User: The target is the bacterial protein Z1216: MTTFSHSSTTPSVSATTASGNNQSQLVATPVPDEQRISFWPQHFGLIPQWVTLEPRVFGWMDRLCEDYCGGIWNLYTLNNGGAFIAPEPDEDDGETWILFNAMNGNRAEMSPEAAGIAACLMTYSHHACRTECYAMTVHYYRLRDYALQHPECSAIMRIID

The starting minibinder is: MSYSKYSPEIRLYLEGAVEFFKEEAGDDVDINDPEEWREAILETLEEYGYLEDANDEPAIRIGGIYFTADEIAEYVANR

This is the structural model for those sequences.
């Protein structure tokens, strides 16, 4: 059986731009309240069974994280065309959760936001395999590019490996 | 369209959910029989373990909106 993500960690940035200038910072923008109802169909509506994506993200979070007990999730768009969801950070900025992926045996500590990114990456990759849908694969790599630039990249990548 | 309880955006979610639950229930379930359809939806919700509130009523949450099996079945019956 061939795993899509085994030992390949190449960023999607062109190798010819490695002159020390990161020409763009990937930015996550919270979705305003009036746009939340359209988030999933707007960004994922061409993907078969897109209505199951949100529940599957919650299922992955529950599976990966014993500390997770529900809560408010925020919706985000990325300036590269990606989109994701993540738990709302507490006003206490020091909160961290322990994630464990039984499939690879890896454990990592990260913020609730980073945990949400990990759960979305697991969801997107499995759904892309399940549906063989190019648009789902594109969403996976757009979010993965953001995760590679995230301050908690090492923790996220360890869990999704 | 005679059923105006839901906005067009919410109906888009409901139609997506109906399609998902039809696929999970299989061809033997009559979507036009409200009780049979409701029971099929409940079985799928229990299989996926998606319960969002303490009212003992299973629901799926899509886009921040909760839809119970009864609400989905009523939508199908009236759309």
């Amino acid at each position: 059986m061939t795993t899509f993500s085994h030992s390949s960690t190449t960023p999607s940035v062109s190798a010819t731009t490695a002159s020390g200038n990161n020409q763009s910072q990937l930015v996550a923008t919270p979705v305003p309240d009036e746009q939340r109802i359209s988030f999933w169909p707007q960004h994922f509506g061409l993907i078969p069974q897109w209505v199951t994506l949100e529940p599957r993200v919650f299922g992955w979070m529950d599976r990966l994280c014993e500390d997770y007990c529900g809560g408010i999730w925020n919706l985000y768009t990325l300036n590269n065309g990606g989109a994701f969801i993540a738990p709302e950070p507490d006003e206490d900025d020091g909160e961290t959760w322990i994630l464990f992926n039984a499939m690879n045996g890896n454990r990592a500590e990260m913020s609730p936001e980073a945990a949400g990114i990990a759960a979305c990456l697991m969801t997107y990759s499995h759904h892309a395999c399940r549906t063989e849908c190019y648009a789902m694969t594109v969403h996976y790599y757009r979010l993965r590019d953001y995760a590679l630039q995230h301050p908690e990249c090492s923790a996220i990548m360890r869990i999704i490996d | 369209m005679s059923y105006s309880k839901y906005s067009p955006e919410i109906r888009l979610y409901l139609e997506g959910a109906v399609e998902f639950f039809k696929e999970e229930a299989g061809d033997d379930v009559d979507i036009n029989d409200p009780e049979e359809w409701r029971e099929a939806i409940l079985e799928t919700l229990e299989e996926y373990g998606y319960l969002e509130d303490a009212n003992d009523e299973p629901a799926i949450r899509i886009g921040g909106i909760y839809f119970t099996a009864d609400e989905i079945a009523e939508y199908v019956a009236n759309r």

Where do they meet?

Advisor: On a mostly helical patch of the target. Binder helix 1 lies against target Ile37, Trp40, Pro41, Gln49, Trp50 and Thr52, while helix 2, the strands and the loops reach target residues including Glu54, Pro55 and Arg56. All structures and outcomes here are computed predictions, unconfirmed by experiment. Each design mutates the best binder so far, called the template.

User: Leu12 rests on target Pro41. What does L12K do?

Advisor: It underperforms in silico, with no reliable binding pose. A charge probably suits this nonpolar spot poorly.

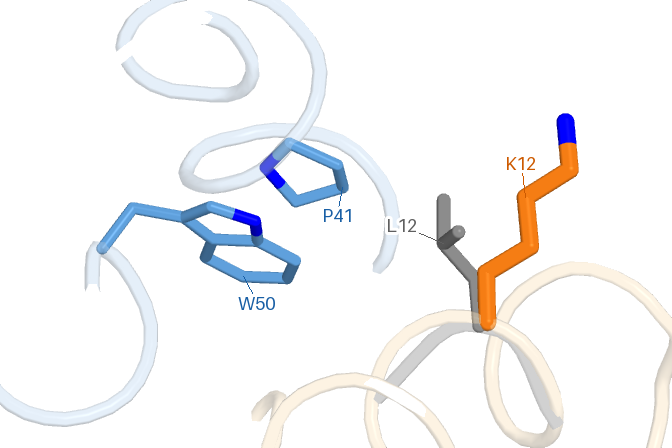
L12K overlaid on the template's pose near target Pro41 and Trp50, with the old side chain gray, the new orange and target residues blue. Here and below, any dashes link polar atoms that lie close in one sampled model; the text follows the consensus of the predictions, so the two can differ.

User: And E23D, where Glu23 hydrogen-bonds to target Gln49?

Advisor: The prediction is about level, so the template stays. The shorter aspartate hardly reaches Gln49, suggesting that bond matters little.

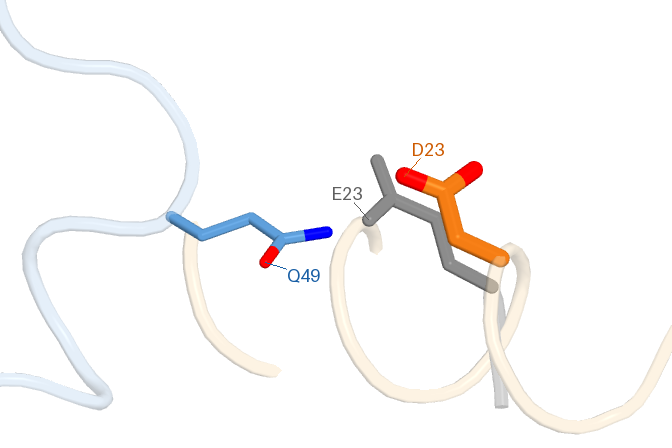
E23D beside target Gln49.

User: What if L12H replaces the leucine on target Pro41?

Advisor: It comes out behind in the prediction, and its placement is uncertain. Histidine may be too polar here.

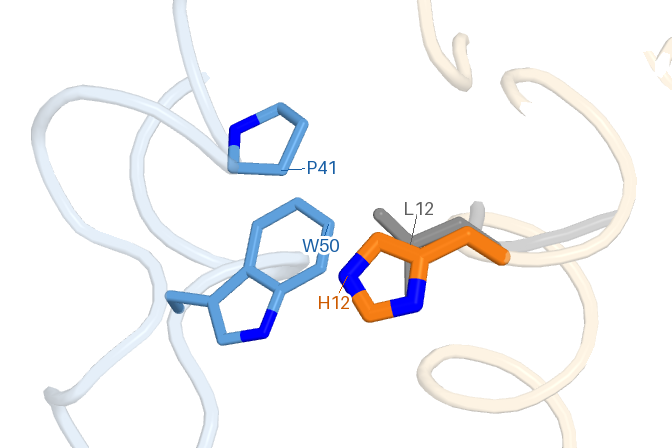
L12H overlaid on the template's pose near target Pro41 and Trp50.

User: Tyr13 hydrogen-bonds to target Ile37's backbone and nestles against Ile37, Trp40, Pro41 and Trp50. Binder Ile62, in strand 2, grazes target Val51 and Glu54. What about Y13L+I62Y?

Advisor: The pair is predicted to diminish binding. No dependable pose emerges; losing tyrosine's contacts is a plausible cause, but neither mutation is isolated.

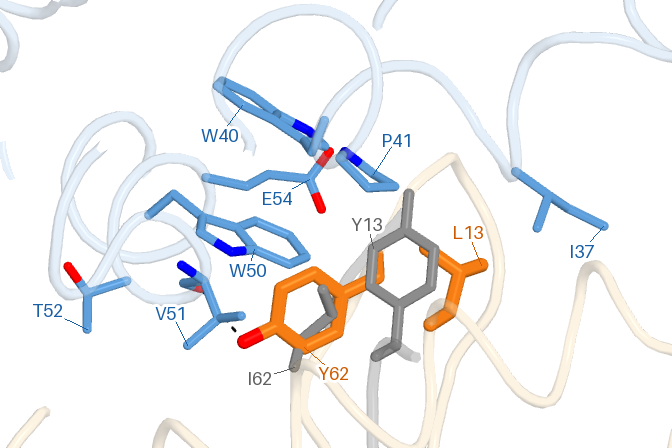
Y13L+I62Y with target Ile37, Trp40, Trp50 and Val51.

User: And Y13M alone, at that same cluster?

Advisor: This underperforms in silico and cannot be placed reliably. Methionine is hydrophobic, but the site probably needs tyrosine's ring, hydroxyl or both.

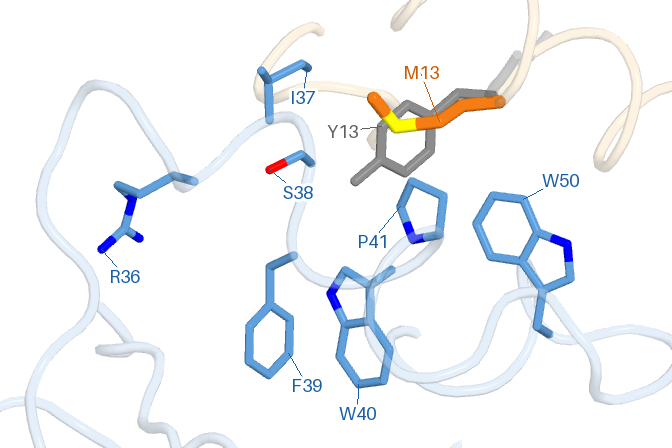
Y13M overlaid on the template's pose near target Ile37, Trp40, Pro41 and Trp50.

User: Phe20, in helix 1, touches target Thr52. How does F20Y fare?

Advisor: It outperforms the start in silico and becomes the template. Tyr20 contacts target Gln49, Val51 and Thr52, and binder Tyr50 also gains Thr52. The broader packing may explain it.

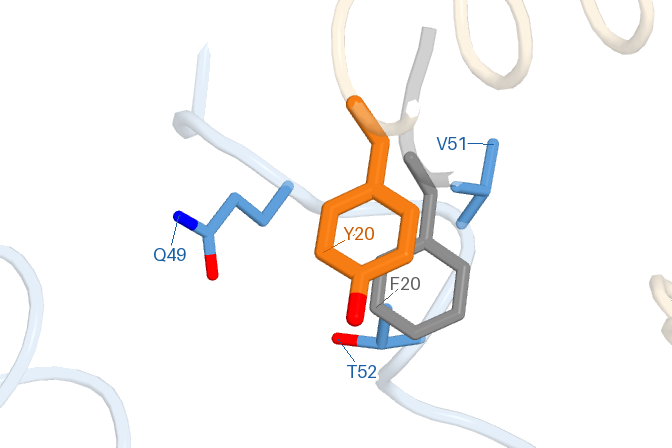
F20Y with target Gln49, Val51 and Thr52.

User: Tyr48, in helix 2, hydrogen-bonds to target Arg56 in the starting design but has no stable contact in this template. What does Y48E do?

Advisor: It comes out far ahead in the prediction and is carried forward. Glu48 forms a salt bridge with Arg56, and binder Ile60 settles on target Pro55. Pairing opposite charges likely drives the gain.

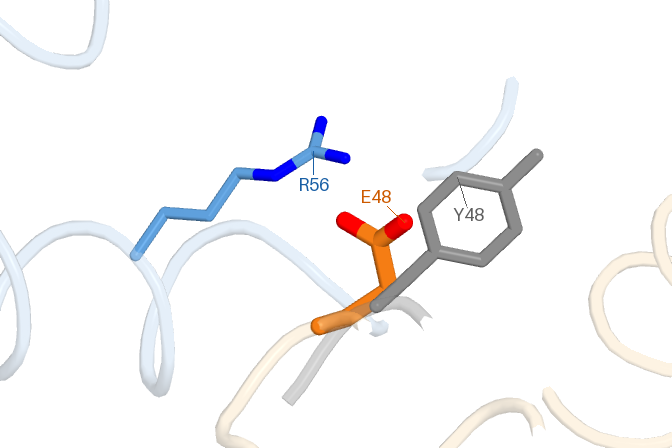
Y48E beside target Arg56.

User: Gly16, in helix 1, skims target Trp50 and Val51, while binder Glu23 bonds to target Gln49. What about G16E+E23D?

Advisor: That design underperforms in silico. Glu16 presses on Trp50 and Val51, Asp23 scarcely meets Gln49, and binder Tyr20 loses Val51. Since E23D alone is neutral in the starting design, a charge against nonpolar residues is the likelier problem.

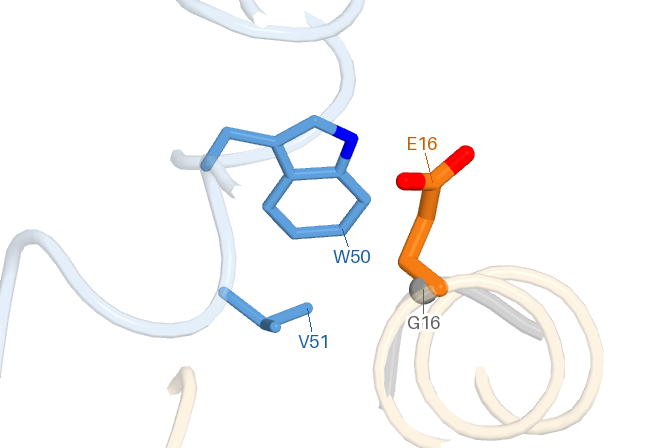
G16E beside target Trp50 and Val51.

User: The loop residue Gly63 hydrogen-bonds through its backbone to target Glu54. And G63H?

Advisor: It is predicted to diminish binding. His63 leans on target Arg36 and Ile37 but loses the Glu54 bond, apparently a poor trade.

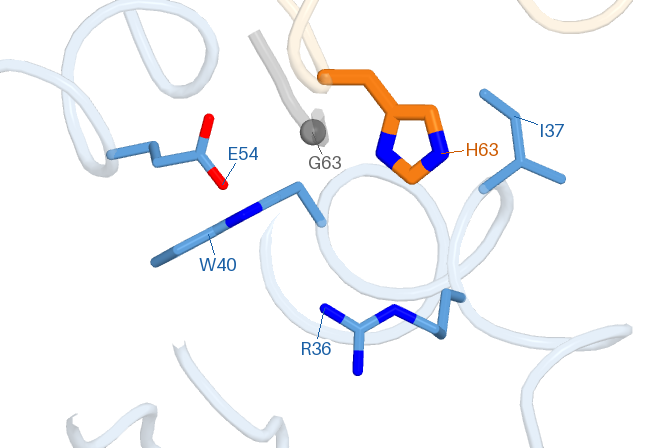
G63H with target Arg36, Ile37, Trp40 and Glu54.

User: Here Tyr13 holds target Ile37, Pro41 and Trp50, and binder Ile62 touches target Trp50 and Val51. What happens with Y13D+I62T?

Advisor: It falls far behind in the prediction, without a trustworthy pose. Both mutations strip away nonpolar surface, so either could contribute.

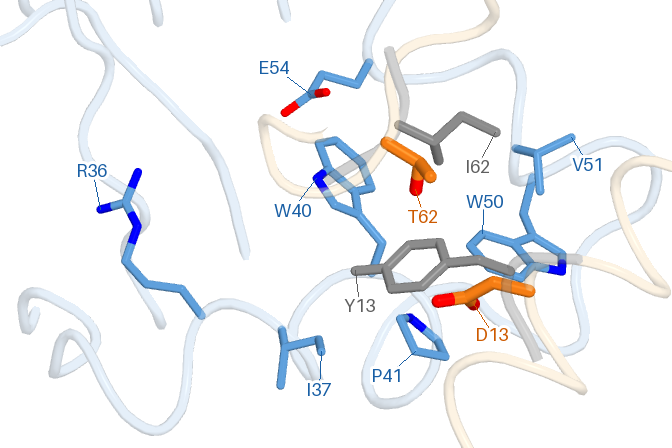
Y13D+I62T overlaid on the template's pose near target Ile37, Pro41, Trp50 and Val51.

User: Binder Tyr50, in a loop, contacts target Thr52 and Pro55 and hydrogen-bonds to Arg56. What about Y50L?

Advisor: The mutation is predicted to boost binding and joins the template. Leu50 keeps only Pro55; binder Tyr13 gains target Trp40, while binder Ile60 leaves Pro55. These contacts do not clearly explain the improvement.

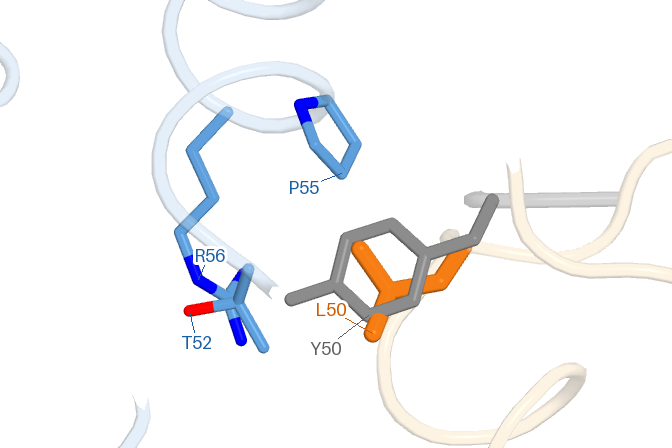
Y50L with target Thr52, Pro55 and Arg56.

User: Ala17, in helix 1, brushes target Val51, and binder Tyr20 covers target Gln49, Val51 and Thr52. How does A17M+Y20H do?

Advisor: It underperforms heavily in silico. Met17 meets Val51 and Thr52, while His20 bonds to Gln49 but loses Val51. Binder Gly64 also loses its backbone bond to target Glu54. Methionine's bulk may shift the fit, though histidine could share the blame.

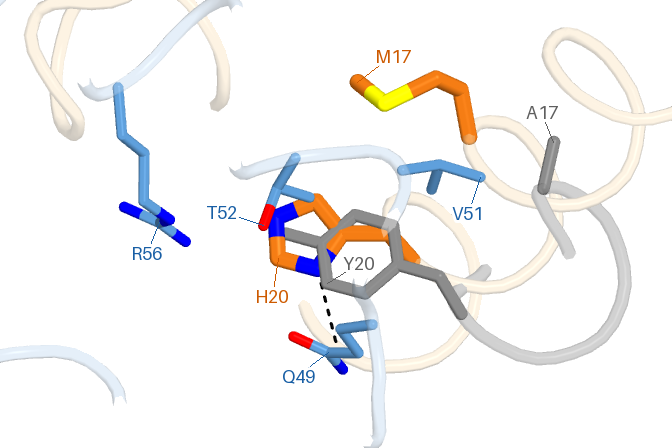
A17M+Y20H with target Gln49, Val51 and Thr52.

User: What about L12I+I62S? The leucine sits on target Pro41, the isoleucine on target Val51.

Advisor: Together they come out ahead in the prediction, and both are kept. Ile12 spans target Pro41 and Trp50, and Ser62 still touches Val51 while hydrogen-bonding to its backbone. Binder Leu50 and Ile60 gain target Thr52 and Pro55 respectively, though binder Tyr20 loses Val51. Added packing, the new bond or both may be responsible.

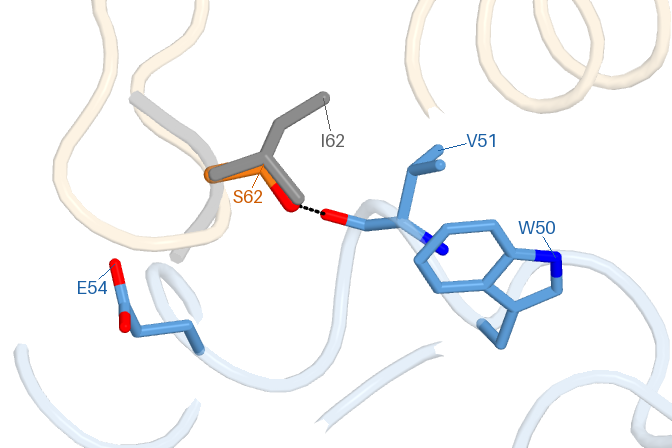
I62S with target Trp50, Val51 and Glu54.

User: And A17T, where alanine only grazes target Val51?

Advisor: Predicted binding is essentially unchanged, so alanine stays. Thr17 rests on Val51, perhaps offset by binder Tyr13 losing target Trp40 and binder Ile60 losing target Pro55.

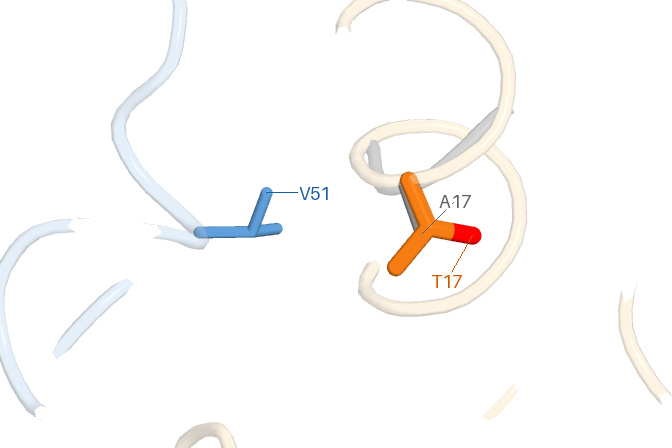
A17T beside target Val51.

User: What does G63N do to the glycine bonded to target Glu54?

Advisor: It is predicted to diminish binding sharply. Asn63 keeps that bond, adds another to target Arg36's backbone and touches target Trp40, but binder Ile10, Ile60 and Ser62 lose packing. The loop may depend on glycine's small size or flexibility.

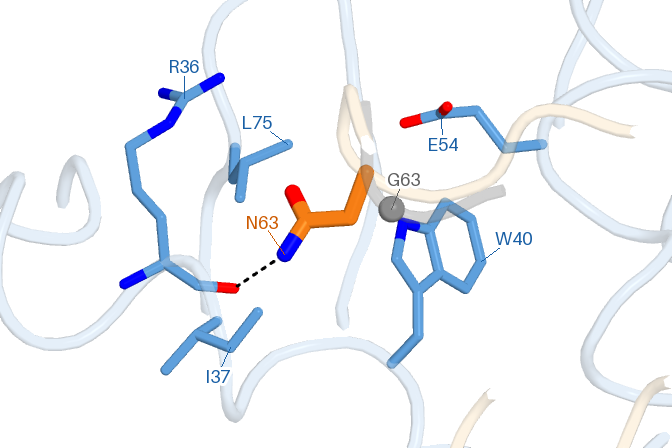
G63N with target Arg36, Ile37, Trp40 and Glu54.

User: Tyr20 now touches target Gln49 and Thr52. What about going back with Y20F?

Advisor: It roughly ties in silico, and tyrosine stays. Phe20 keeps both contacts, and binder Glu23 and Glu24 bond to Gln49. The hydroxyl's value seems to depend on context, perhaps because this template already lacks tyrosine's contact with target Val51.

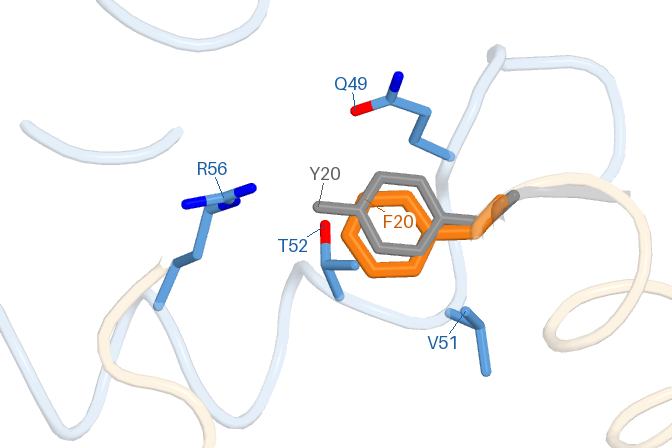
Y20F with target Gln49, Val51 and Thr52.

User: And G16A, where glycine skims target Trp50 and Val51?

Advisor: The prediction hardly moves, leaving the template as it is. Ala16 fits against both, and binder Tyr20 bonds to target Arg56. A methyl group seems tolerated without adding much.

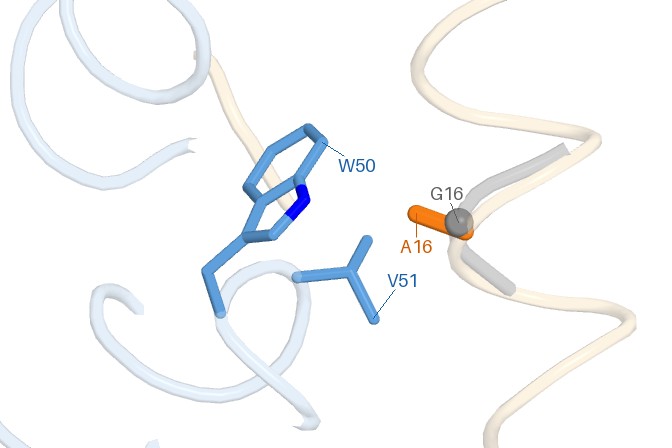
G16A beside target Trp50 and Val51.

User: How about Y13S, replacing the ring against target Ile37, Trp40, Pro41 and Trp50?

Advisor: It comes out far behind in the prediction, with no settled pose. Serine has a hydroxyl, but is probably too short to reach Ile37's backbone or fill the site.

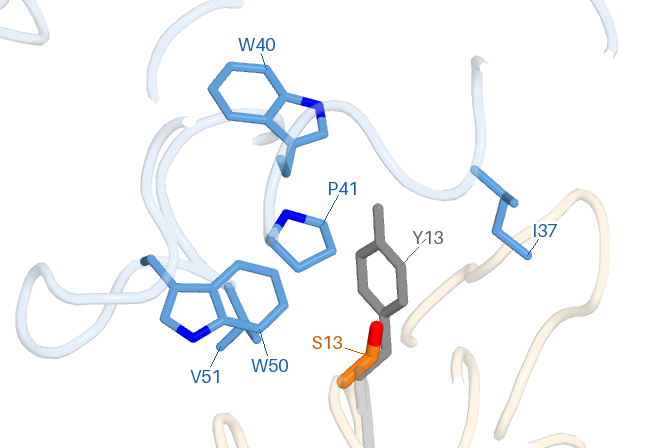
Y13S overlaid on the template's pose near target Ile37, Trp40, Pro41 and Trp50.

User: And A17E, at the alanine brushing target Val51?

Advisor: This design underperforms by a wide margin in silico, and its pose is unresolved. As threonine is tolerated, glutamate's charge or length beside valine is the likely trouble.

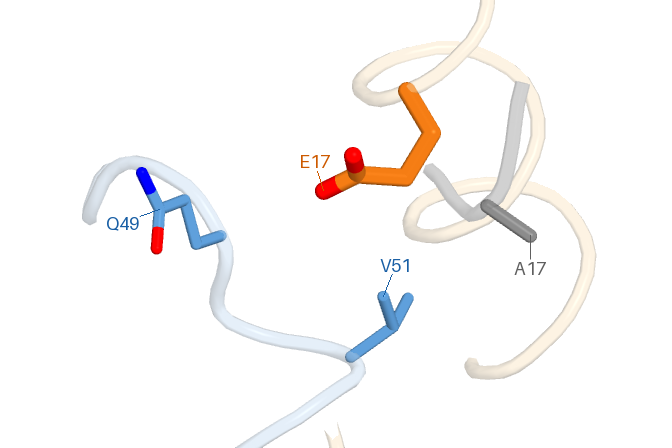
A17E overlaid on the template's pose near target Gln49 and Val51.

User: Which design is best overall?

Advisor: The one carrying L12I+F20Y+Y48E+Y50L+I62S, which far outperforms the start in silico and has a confidently predicted interface: MSYSKYSPEIRIYLEGAVEYFKEEAGDDVDINDPEEWREAILETLEEEGLLEDANDEPAIRSGGIYFTADEIAEYVANR

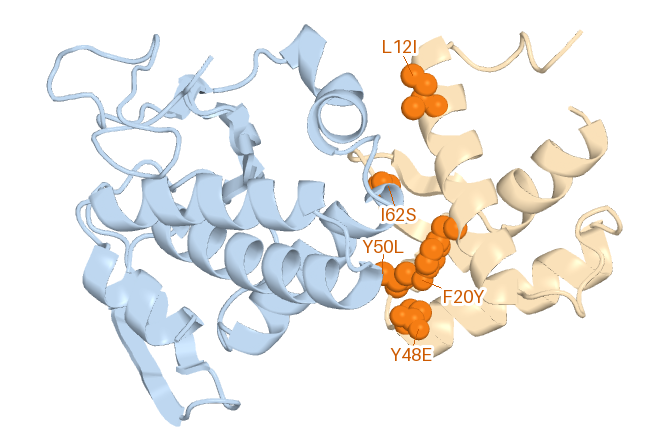
The final complex, target pale blue and binder pale orange, with side chains that differ from the start as orange spheres.

User: So what does this target want from a binder?

Advisor: The predictions favor Tyr13 as the anchor, its ring among target Ile37, Trp40, Pro41 and Trp50 and its hydroxyl at Ile37's backbone. Around it, they favor an aliphatic residue at binder position 12 and an aromatic one at 20, with tyrosine matching or beating phenylalanine.

Elsewhere on the binder, they favor glutamate at 48 opposite target Arg56, leucine at 50 against target Pro55, and glycine at 63, in the loop whose backbone bonds to target Glu54. Serine at 62 bonds to target Val51's backbone, though its benefit appears only alongside L12I.

They argue against replacing Tyr13 or Gly63, putting lysine or histidine at 12, or placing glutamate at 16 or 17, where small, uncharged residues seem to suit the target's nonpolar surface.